Interviewer: What surface of the target does the binder cover?

Designer: A mostly helical patch on large ribosomal subunit protein eL8 from Cenarchaeum symbiosum, where nonpolar side chains lie beside polar and charged ones. The 63-residue minibinder rests its first and third helices there. Every structure and binding outcome here is computed rather than measured.

Interviewer: The target sequence is: MAKGYYVKFETPKDLVNPILEALRAATQSGKVKKGTNEATKAIERGTSKLVVIAEDVEPPEVVAHLPILCDEQGAAYAFVPSKQDLGKALGIDITSAAAILDSGDAQHIVDQVISSIAKIKGETGK

The starting binder, our first parent, is: DEMEVIVAYARRMIRESNLSDEKKRYLIRRLDRLYRAAREAGIKSVKPLLRELRYILDEIDDD

This is the structural model for those sequences.
């Protein structure tokens, strides 16, 4: 499935399932905001630890602002291939984006993802 | 351009909201004035739009 033009970097394939598991765990033991509007507000308020965005959103304009806002606010973000998988991890059918506000039991996974993404962005931000 | 992406999202959220037509027109006009002013000032950053976007989203949630 084609990636939307808003996908600014390749999230390591071995992190996709950990990201989804982190979302599942944070939903149970922490705090996660589901959906693009809620994620947008979390980014602007500076309360997001990790924003997760689906790569297959159509039309891409639904989420195209999220990477821009994250970069401006210094908020960490990552991509997963499927909005269906993203929704499933959160206990809903489908969603285009989510924000982890409190990692709960997923703190180590979230910290690992943030570190890996920061390294990748440093390599591609030149 | 990145400001255009933010403005387009904000406009769409206003249009799709349950706000009155009067409130929708007010928010669109306010957004457009801010965007135009930023462009005329040569501003490239989305920072001027961040506070406006938050205001718009809060107005939609409150109504």
């Amino acid at each position: 499935m084609a990636k939307g033009y808003y996908v600014k970097f390749e999230t390591p394939k071995d992190l996709v399932n950990p990201i989804l598991e982190a979302l599942r765990a944070a939903t149970q033991s922490g705090k996660v905001k589901k959906g693009t509007n809620e994620a947008t507000k979390a980014i602007e308020r500076g309360t997001s630890k990790l924003v997760v965005i689906a790569e297959d959103v159509e039309p891409p304009e639904v989420v195209a602002h999220l990477p821009i806002l994250c970069d401006e606010q210094g908020a960490a973000y990552a991509f997963v291939p499927s909005k269906q998988d993203l929704g499933k991890a959160l206990g809903i059918d489908i969603t285009s984006a989510a924000a982890i506000l409190d990692s709960g039991d997923a703190q180590h996974i979230v910290d690992q993802v943030i570190s890996s993404i920061a390294k990748i962005k440093g390599e591609t931000g030149k | 351009d990145e400001m255009e992406v933010i403005v387009a999202y904000a406009r769409r959220m206003i249009r799709e909201s349950n706000l009155s037509d009067e409130k929708k027109r007010y928010l669109i006009r306010r957004l457009d004035r801010l965007y135009r002013a930023a462009r005329e000032a040569g501003i490239k950053s989305v920072k001027p739009l961040l506070r406006e976007l938050r205001y718009i989203l809060d107005e939609i949630d409150d109504d």

Do the binder mutations I6L, R12A and L50S strengthen its hold? In helix 1, Ile6 meets target His65, Ile68 and Leu69, and Arg12 grazes target Glu61 and Val62. In helix 3, Leu50 meets target Leu69 and Gln73.

Designer: No, predicted binding stays roughly where it was, so the parent stands. Leu6 keeps the same partners, Ala12 loses touch, and Ser50 only brushes the target, suggesting that Leu50 contributes little.

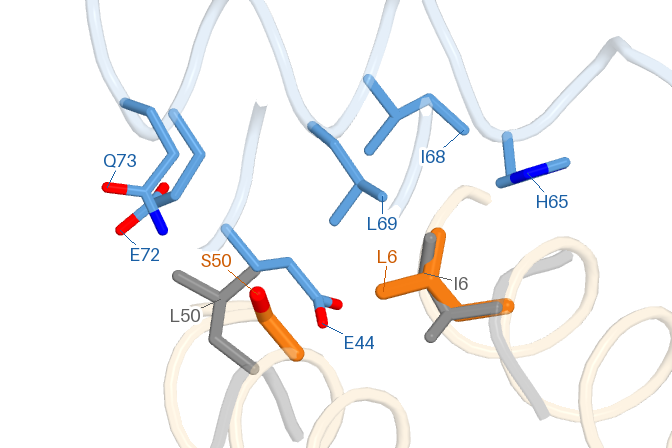
I6L and L50S near target His65, Ile68, Leu69 and Gln73, with old side chains gray, new ones orange and target residues blue. These views use one predicted model apiece and draw its polar contacts as dashes; the discussion ignores those that don't recur across predictions.

Interviewer: Does the V5I, A10M, Y26F mutant enhance binding? Val5 lies against target Ala64, His65 and Ile68, while Ala10 in helix 1 and Tyr26 in helix 2 have no lasting contact.

Designer: Yes, it enhances predicted binding and becomes the parent. Ile5 brings more nonpolar bulk to the same patch, and Met10 and Phe26 stay off the interface. This comparison cannot divide the credit.

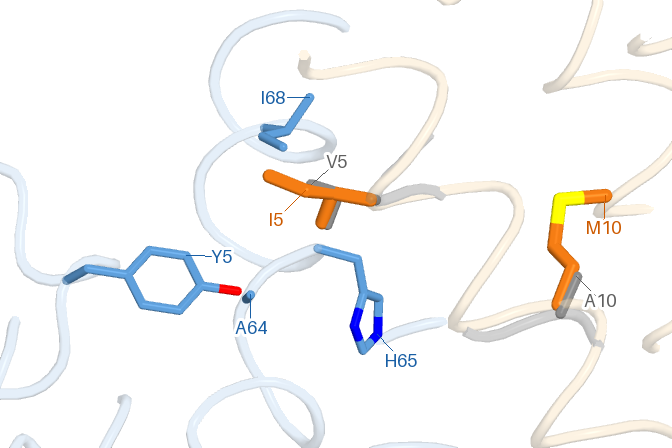
V5I and A10M, with target Tyr5, Ala64, His65 and Ile68.

Interviewer: Would you expect M10A, which removes that noncontacting methionine, to destabilise the complex?

Designer: Yes, the complex is predicted to be destabilised, so Met10 stays. Ala10 makes no contact either, but binder Tyr9 loses its hydrogen bond to target Asn37. Methionine may support the binder's own packing and so position helix 1.

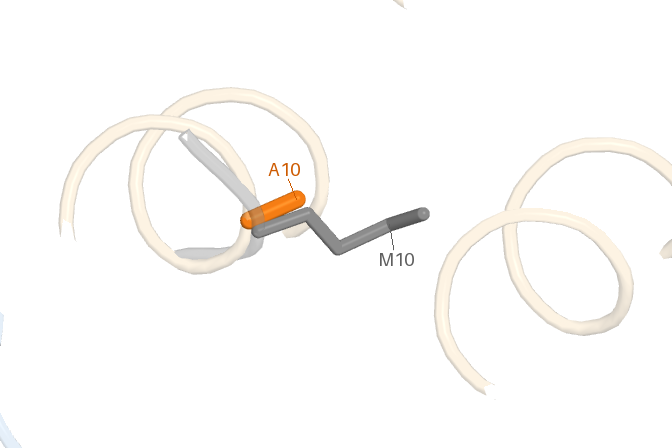
M10A, with no target residue close enough to draw.

Interviewer: Do I6L and L50R push affinity up or down? Ile6 touches target His65, Ile68 and Leu69, and Leu50 now only skims target Glu44, Leu69, Glu72 and Gln73.

Designer: Neither direction, by prediction, and the parent stays. Arg50 forms a salt bridge with target Glu44 and a hydrogen bond to Gln73, while Leu6 retains only target Leu69. Gains and losses may cancel.

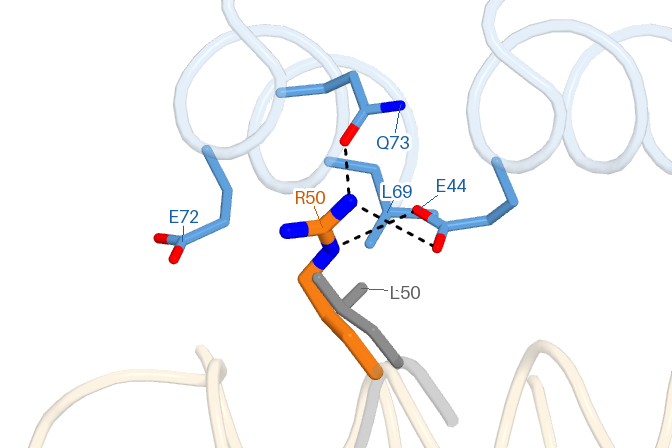
L50R beside target Glu44, Leu69, Glu72 and Gln73.

Interviewer: Do M3Q and L50H disrupt association? Met3 in helix 1 is off the interface, and Leu50 has those same glancing contacts.

Designer: No, modelled association is unaffected, and neither is kept. Gln3 makes no contact, and His50 hydrogen-bonds to target Glu44 and Gln73. Such bonds may only repay the cost of displacing water.

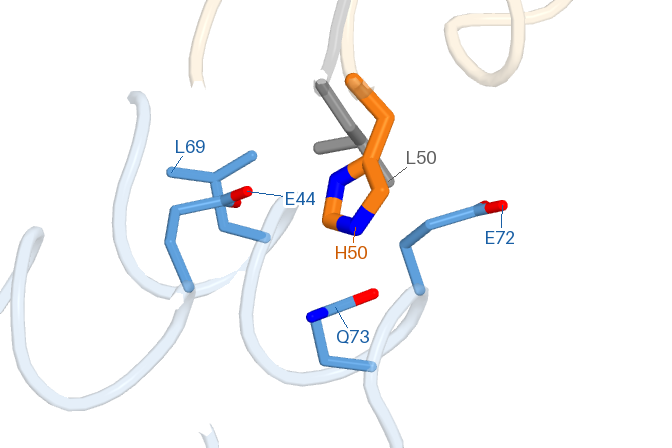
L50H beside target Glu44, Leu69, Glu72 and Gln73.

Interviewer: After A38L, at a noncontacting site in helix 2, and L50R, at that loosely engaged leucine, does the binder bind more or less avidly?

Designer: More avidly, the prediction says, and this becomes the parent. Arg50 again pairs with target Glu44 and Gln73 and lies along Leu69 and Glu72. Leu38 stays clear of the target. It may help internally, or retaining Ile6 may let the arginine pay off.

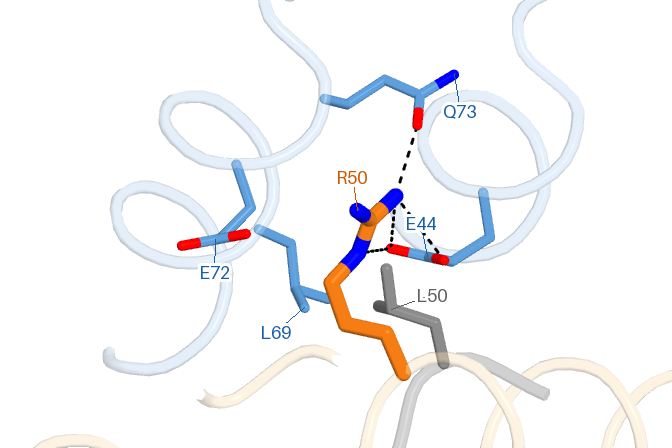
L50R with target Glu44, Leu69, Glu72 and Gln73.

Interviewer: Do Y9L and D61W strengthen the hold? Tyr9 in helix 1 hydrogen-bonds to target Asn37 and Thr40 and leans on His65. Asp61 in helix 3 forms salt bridges with target Lys41 and Arg45.

Designer: No, predicted binding gets far weaker, and both are dropped. Leu9 keeps only target His65. Trp61 touches target Asn37, Thr40 and Lys41 but has no charge to pair. Losing the ring, the salt bridges or both could be responsible.

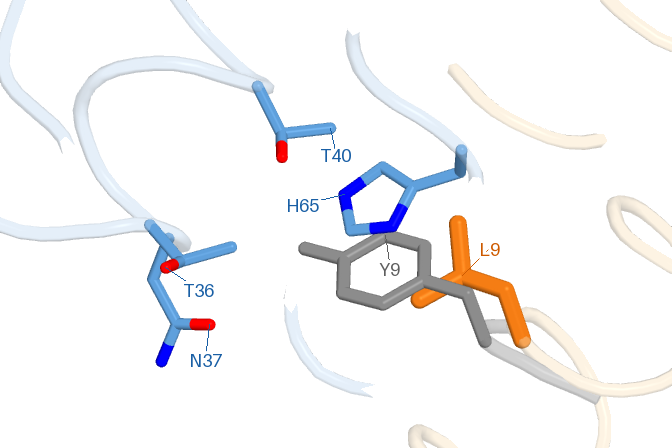
Y9L near target Thr36, Asn37, Thr40 and His65.

Interviewer: Does the I6L, M13F mutant enhance binding? Ile6 currently meets target Ile68 and Leu69, and Met13 in helix 1 has no stable partner.

Designer: No, computed binding is unaltered, so the parent remains. Phe13 reaches target Asn37 while Leu6 gives up target Ile68, possibly an even trade.

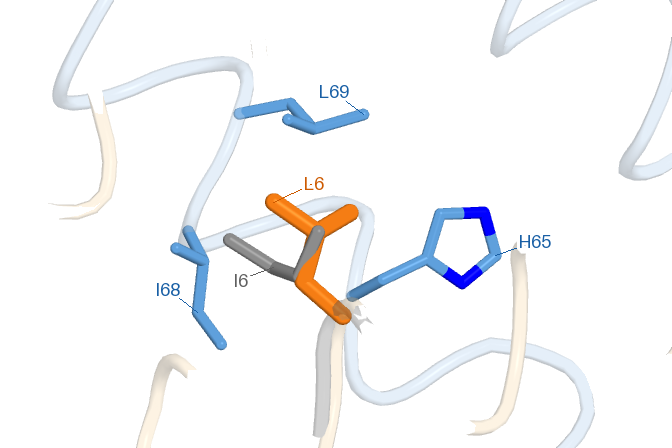
I6L near target His65, Ile68 and Leu69.

Interviewer: Would you expect I6L and M13F at those same sites, plus R39Q, to destabilise the complex? Arg39 in helix 2 is off the interface.

Designer: No, predicted stability stays about the same, and nothing carries forward. Leu6 and Phe13 repeat their contacts and Gln39 makes none, so that charge seems dispensable.

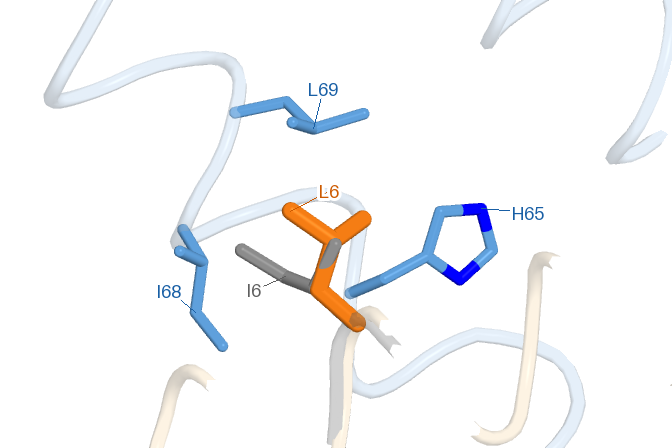
I6L with target His65, Ile68 and Leu69.

Interviewer: Do I6L and L57I move affinity up or down? Ile6 still meets target Ile68 and Leu69, and Leu57 in helix 3 rests on target Lys41 and Glu44.

Designer: Up, in the prediction, giving a new parent. Leu6 touches only target Leu69, and Ile57 keeps the same partners, so the contacts don't explain the gain. Earlier mutants with I6L are neutral, which hints at Ile57 without isolating it.

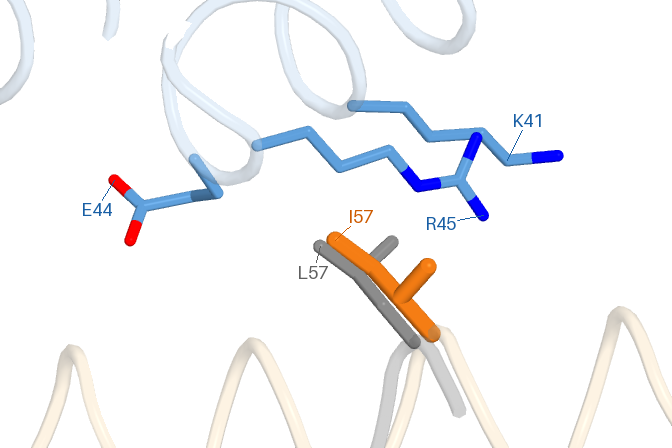
L57I beside target Lys41, Glu44 and Arg45.

Interviewer: Do E2D and R12V disrupt association? Glu2 in helix 1 touches target Ile68, and Arg12 hydrogen-bonds to the backbone of target Glu61 and Val62.

Designer: No, association is predicted to be unaffected, and the parent stands. Asp2 still reaches target Ile68, while Val12 loses contact. Those backbone bonds apparently add little.

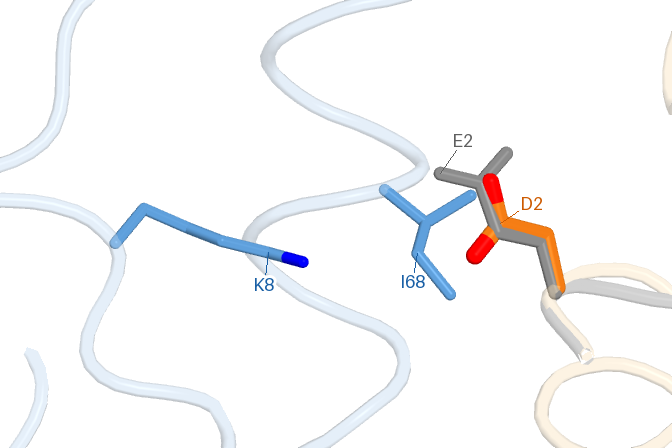
E2D near target Lys8 and Ile68.

Interviewer: After Y9F, is binding more or less avid? It removes the hydroxyl from the tyrosine that bonds to target Asn37 and Thr40.

Designer: Apparently neither; modelled binding looks unchanged, and Tyr9 stays. Phe9 loses the hydrogen bonds but still sits against target Thr40 and His65, suggesting that the ring matters more than the hydroxyl.

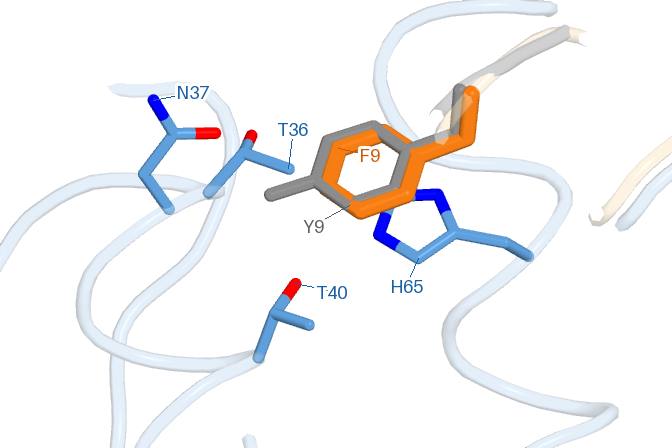
Y9F near target Thr36, Asn37, Thr40 and His65.

Interviewer: Does pairing that Y9F mutation with L6V strengthen the hold? Leu6 contacts target Leu69.

Designer: No, predicted binding gets much weaker, and the pair is discarded. Val6 touches target Ile68 instead, Phe9 keeps only target His65, and binder Arg50 loses its salt bridge. Since Y9F alone is tolerated, valine is implicated, alone or in combination. It may be too short to seat the helix.

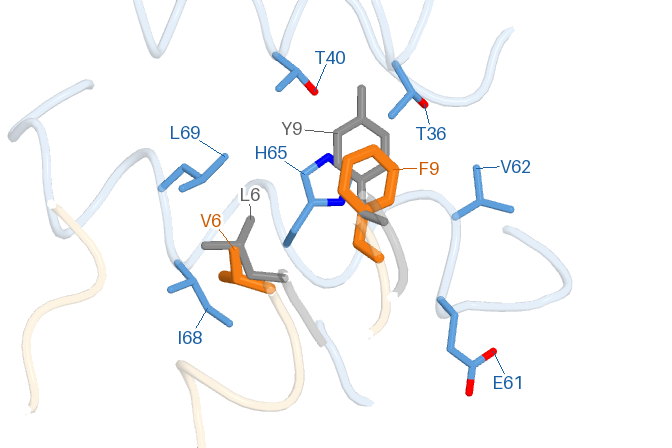
Y9F and L6V among target Thr40, His65, Ile68 and Leu69.

Interviewer: Does the R50F, L53D mutant enhance binding? Arg50 bonds to target Glu44 and Gln73, and Leu53 in helix 3 nestles against target Glu44 and Leu69.

Designer: No, it sharply reduces predicted binding, and the parent stays. The binder cannot be placed reliably, so its new contacts are unknown. Plausibly, a salt bridge is lost while aspartate puts negative charge beside a target glutamate and a nonpolar patch.

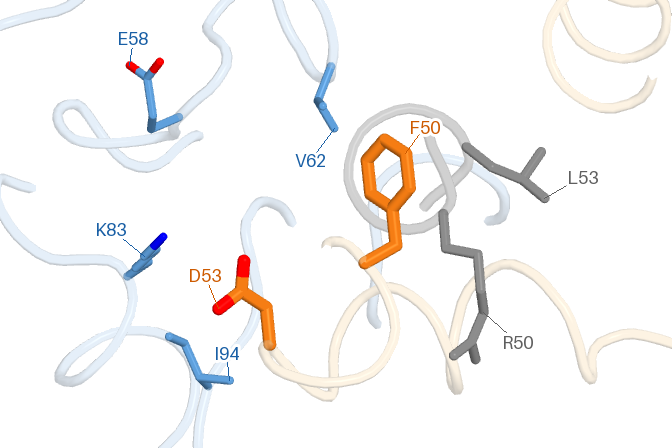
R50F and L53D, with the old binder laid onto the new pose, near target Glu58, Val62, Lys83 and Ile94.

Interviewer: Would you expect A8G and M13F to destabilise the complex? Ala8 in helix 1 has no lasting contact, and Met13 now touches target Asn37.

Designer: No, the complex is predicted to be slightly stabilised, and both carry forward. Gly8 makes no contact, while Phe13 spans target Asn37 and Lys41. Its broad ring may help, though earlier mutants containing it are neutral and the glycine's share is unknown.

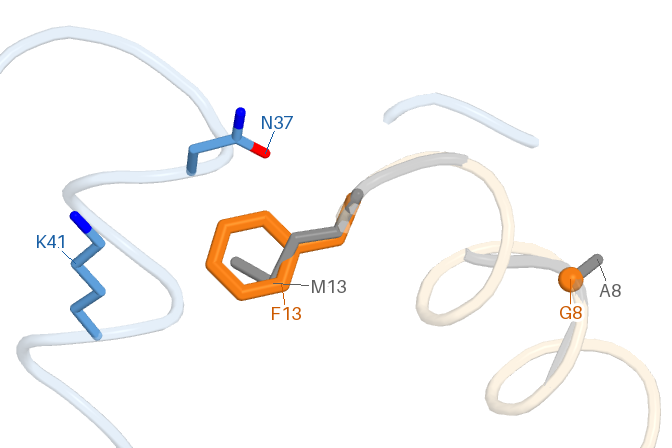
M13F and A8G, with target Asn37 and Lys41.

Interviewer: Does D62N push affinity up or down? Asp62, at the end of helix 3, has no regular target partner.

Designer: Up, as computed, and this becomes the parent. Asn62 has no partner either, so contacts offer no explanation. Removing a negative charge from an acidic helix end might ease repulsion within the binder.

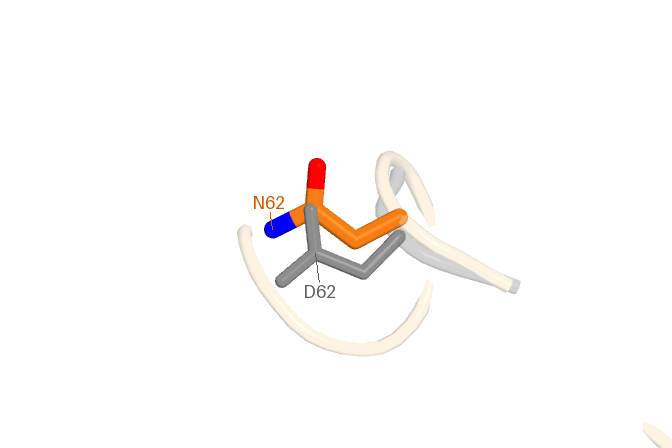
D62N, with no target residue close enough to draw.

Interviewer: Do R12I and R50Y disrupt association? Arg12 bonds to the backbone of target Glu61, and Arg50 engages target Glu44, Leu69, Glu72 and Gln73.

Designer: Yes, predicted association is severely disrupted, so neither is kept. Ile12 loses contact. Tyr50 hydrogen-bonds to target Gln73 and the backbone of Ile43 and Glu44, but cannot form a salt bridge. Other mutants tolerate losing Arg12, making position 50 the likelier cause.

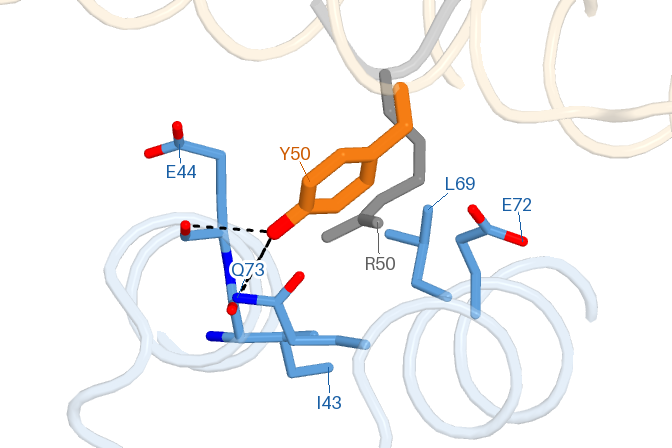
R50Y beside target Ile43, Glu44, Leu69, Glu72 and Gln73.

Interviewer: After R50T alone, replacing that same arginine, does the binder bind more or less avidly?

Designer: Far less avidly, by prediction, and Arg50 stays. The binder shifts position, with Thr50 hydrogen-bonding to target Glu44 and touching Leu69. This parent seems to depend on arginine's reach and charge, although earlier designs manage with leucine, serine or histidine.

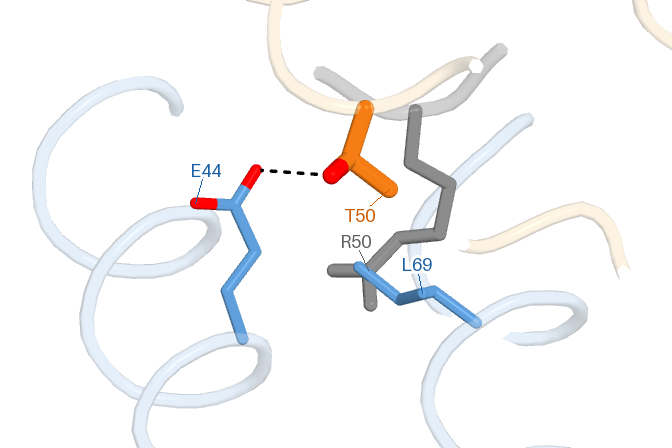
R50T, with the old binder laid onto the new pose, near target Glu44 and Leu69.

Interviewer: Which design comes out best overall?

Designer: The one carrying V5I, I6L, A8G, A10M, M13F, Y26F, A38L, L50R, L57I and D62N. It is predicted to bind far better than the start, with a confidently modelled interface.

Its sequence is: DEMEILVGYMRRFIRESNLSDEKKRFLIRRLDRLYRALREAGIKSVKPLRRELRYIIDEIDND

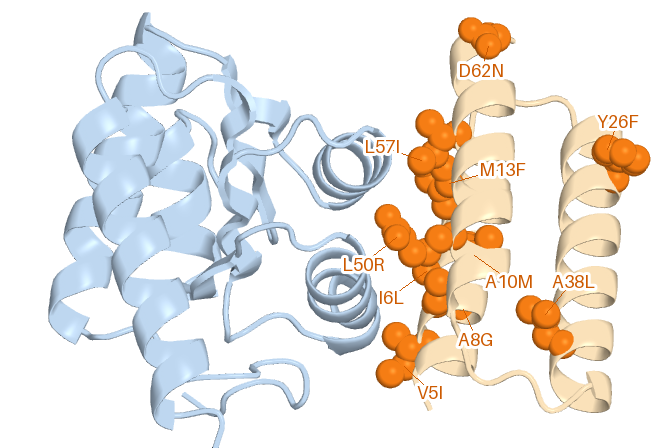
The whole final complex, with the target pale blue, the binder pale orange and side chains that differ from the start as orange spheres.

Interviewer: What does this target want from a binder?

Designer: The predictions favor a nonpolar centre with complementary charges around it. On binder helix 1, that means Ile5 and leucine or isoleucine at position 6, covering target Ala64, His65, Ile68 and Leu69. Position 9 suits an aromatic ring against target Thr40 and His65, and Phe13 may add a little.

On helix 3, they favor Leu53 and Ile57 against target Leu69, Glu44 and Lys41. Binder Arg50 reaches target Glu44 and Gln73, while binder Asp61 pairs with target Lys41 and Arg45. Binder Val46, Lys47 and Arg54 also make contact, though no mutant tests them. Away from the interface, Met10 and Asn62 each improve predicted binding.

The predictions argue against threonine in place of Arg50 and, from paired mutations only, against an aromatic at 50, valine at 6, aspartate at 53, or losing the ring at 9 along with the acid at 61. Extra hydrogen bonds alone are a poor guide to predicted affinity here.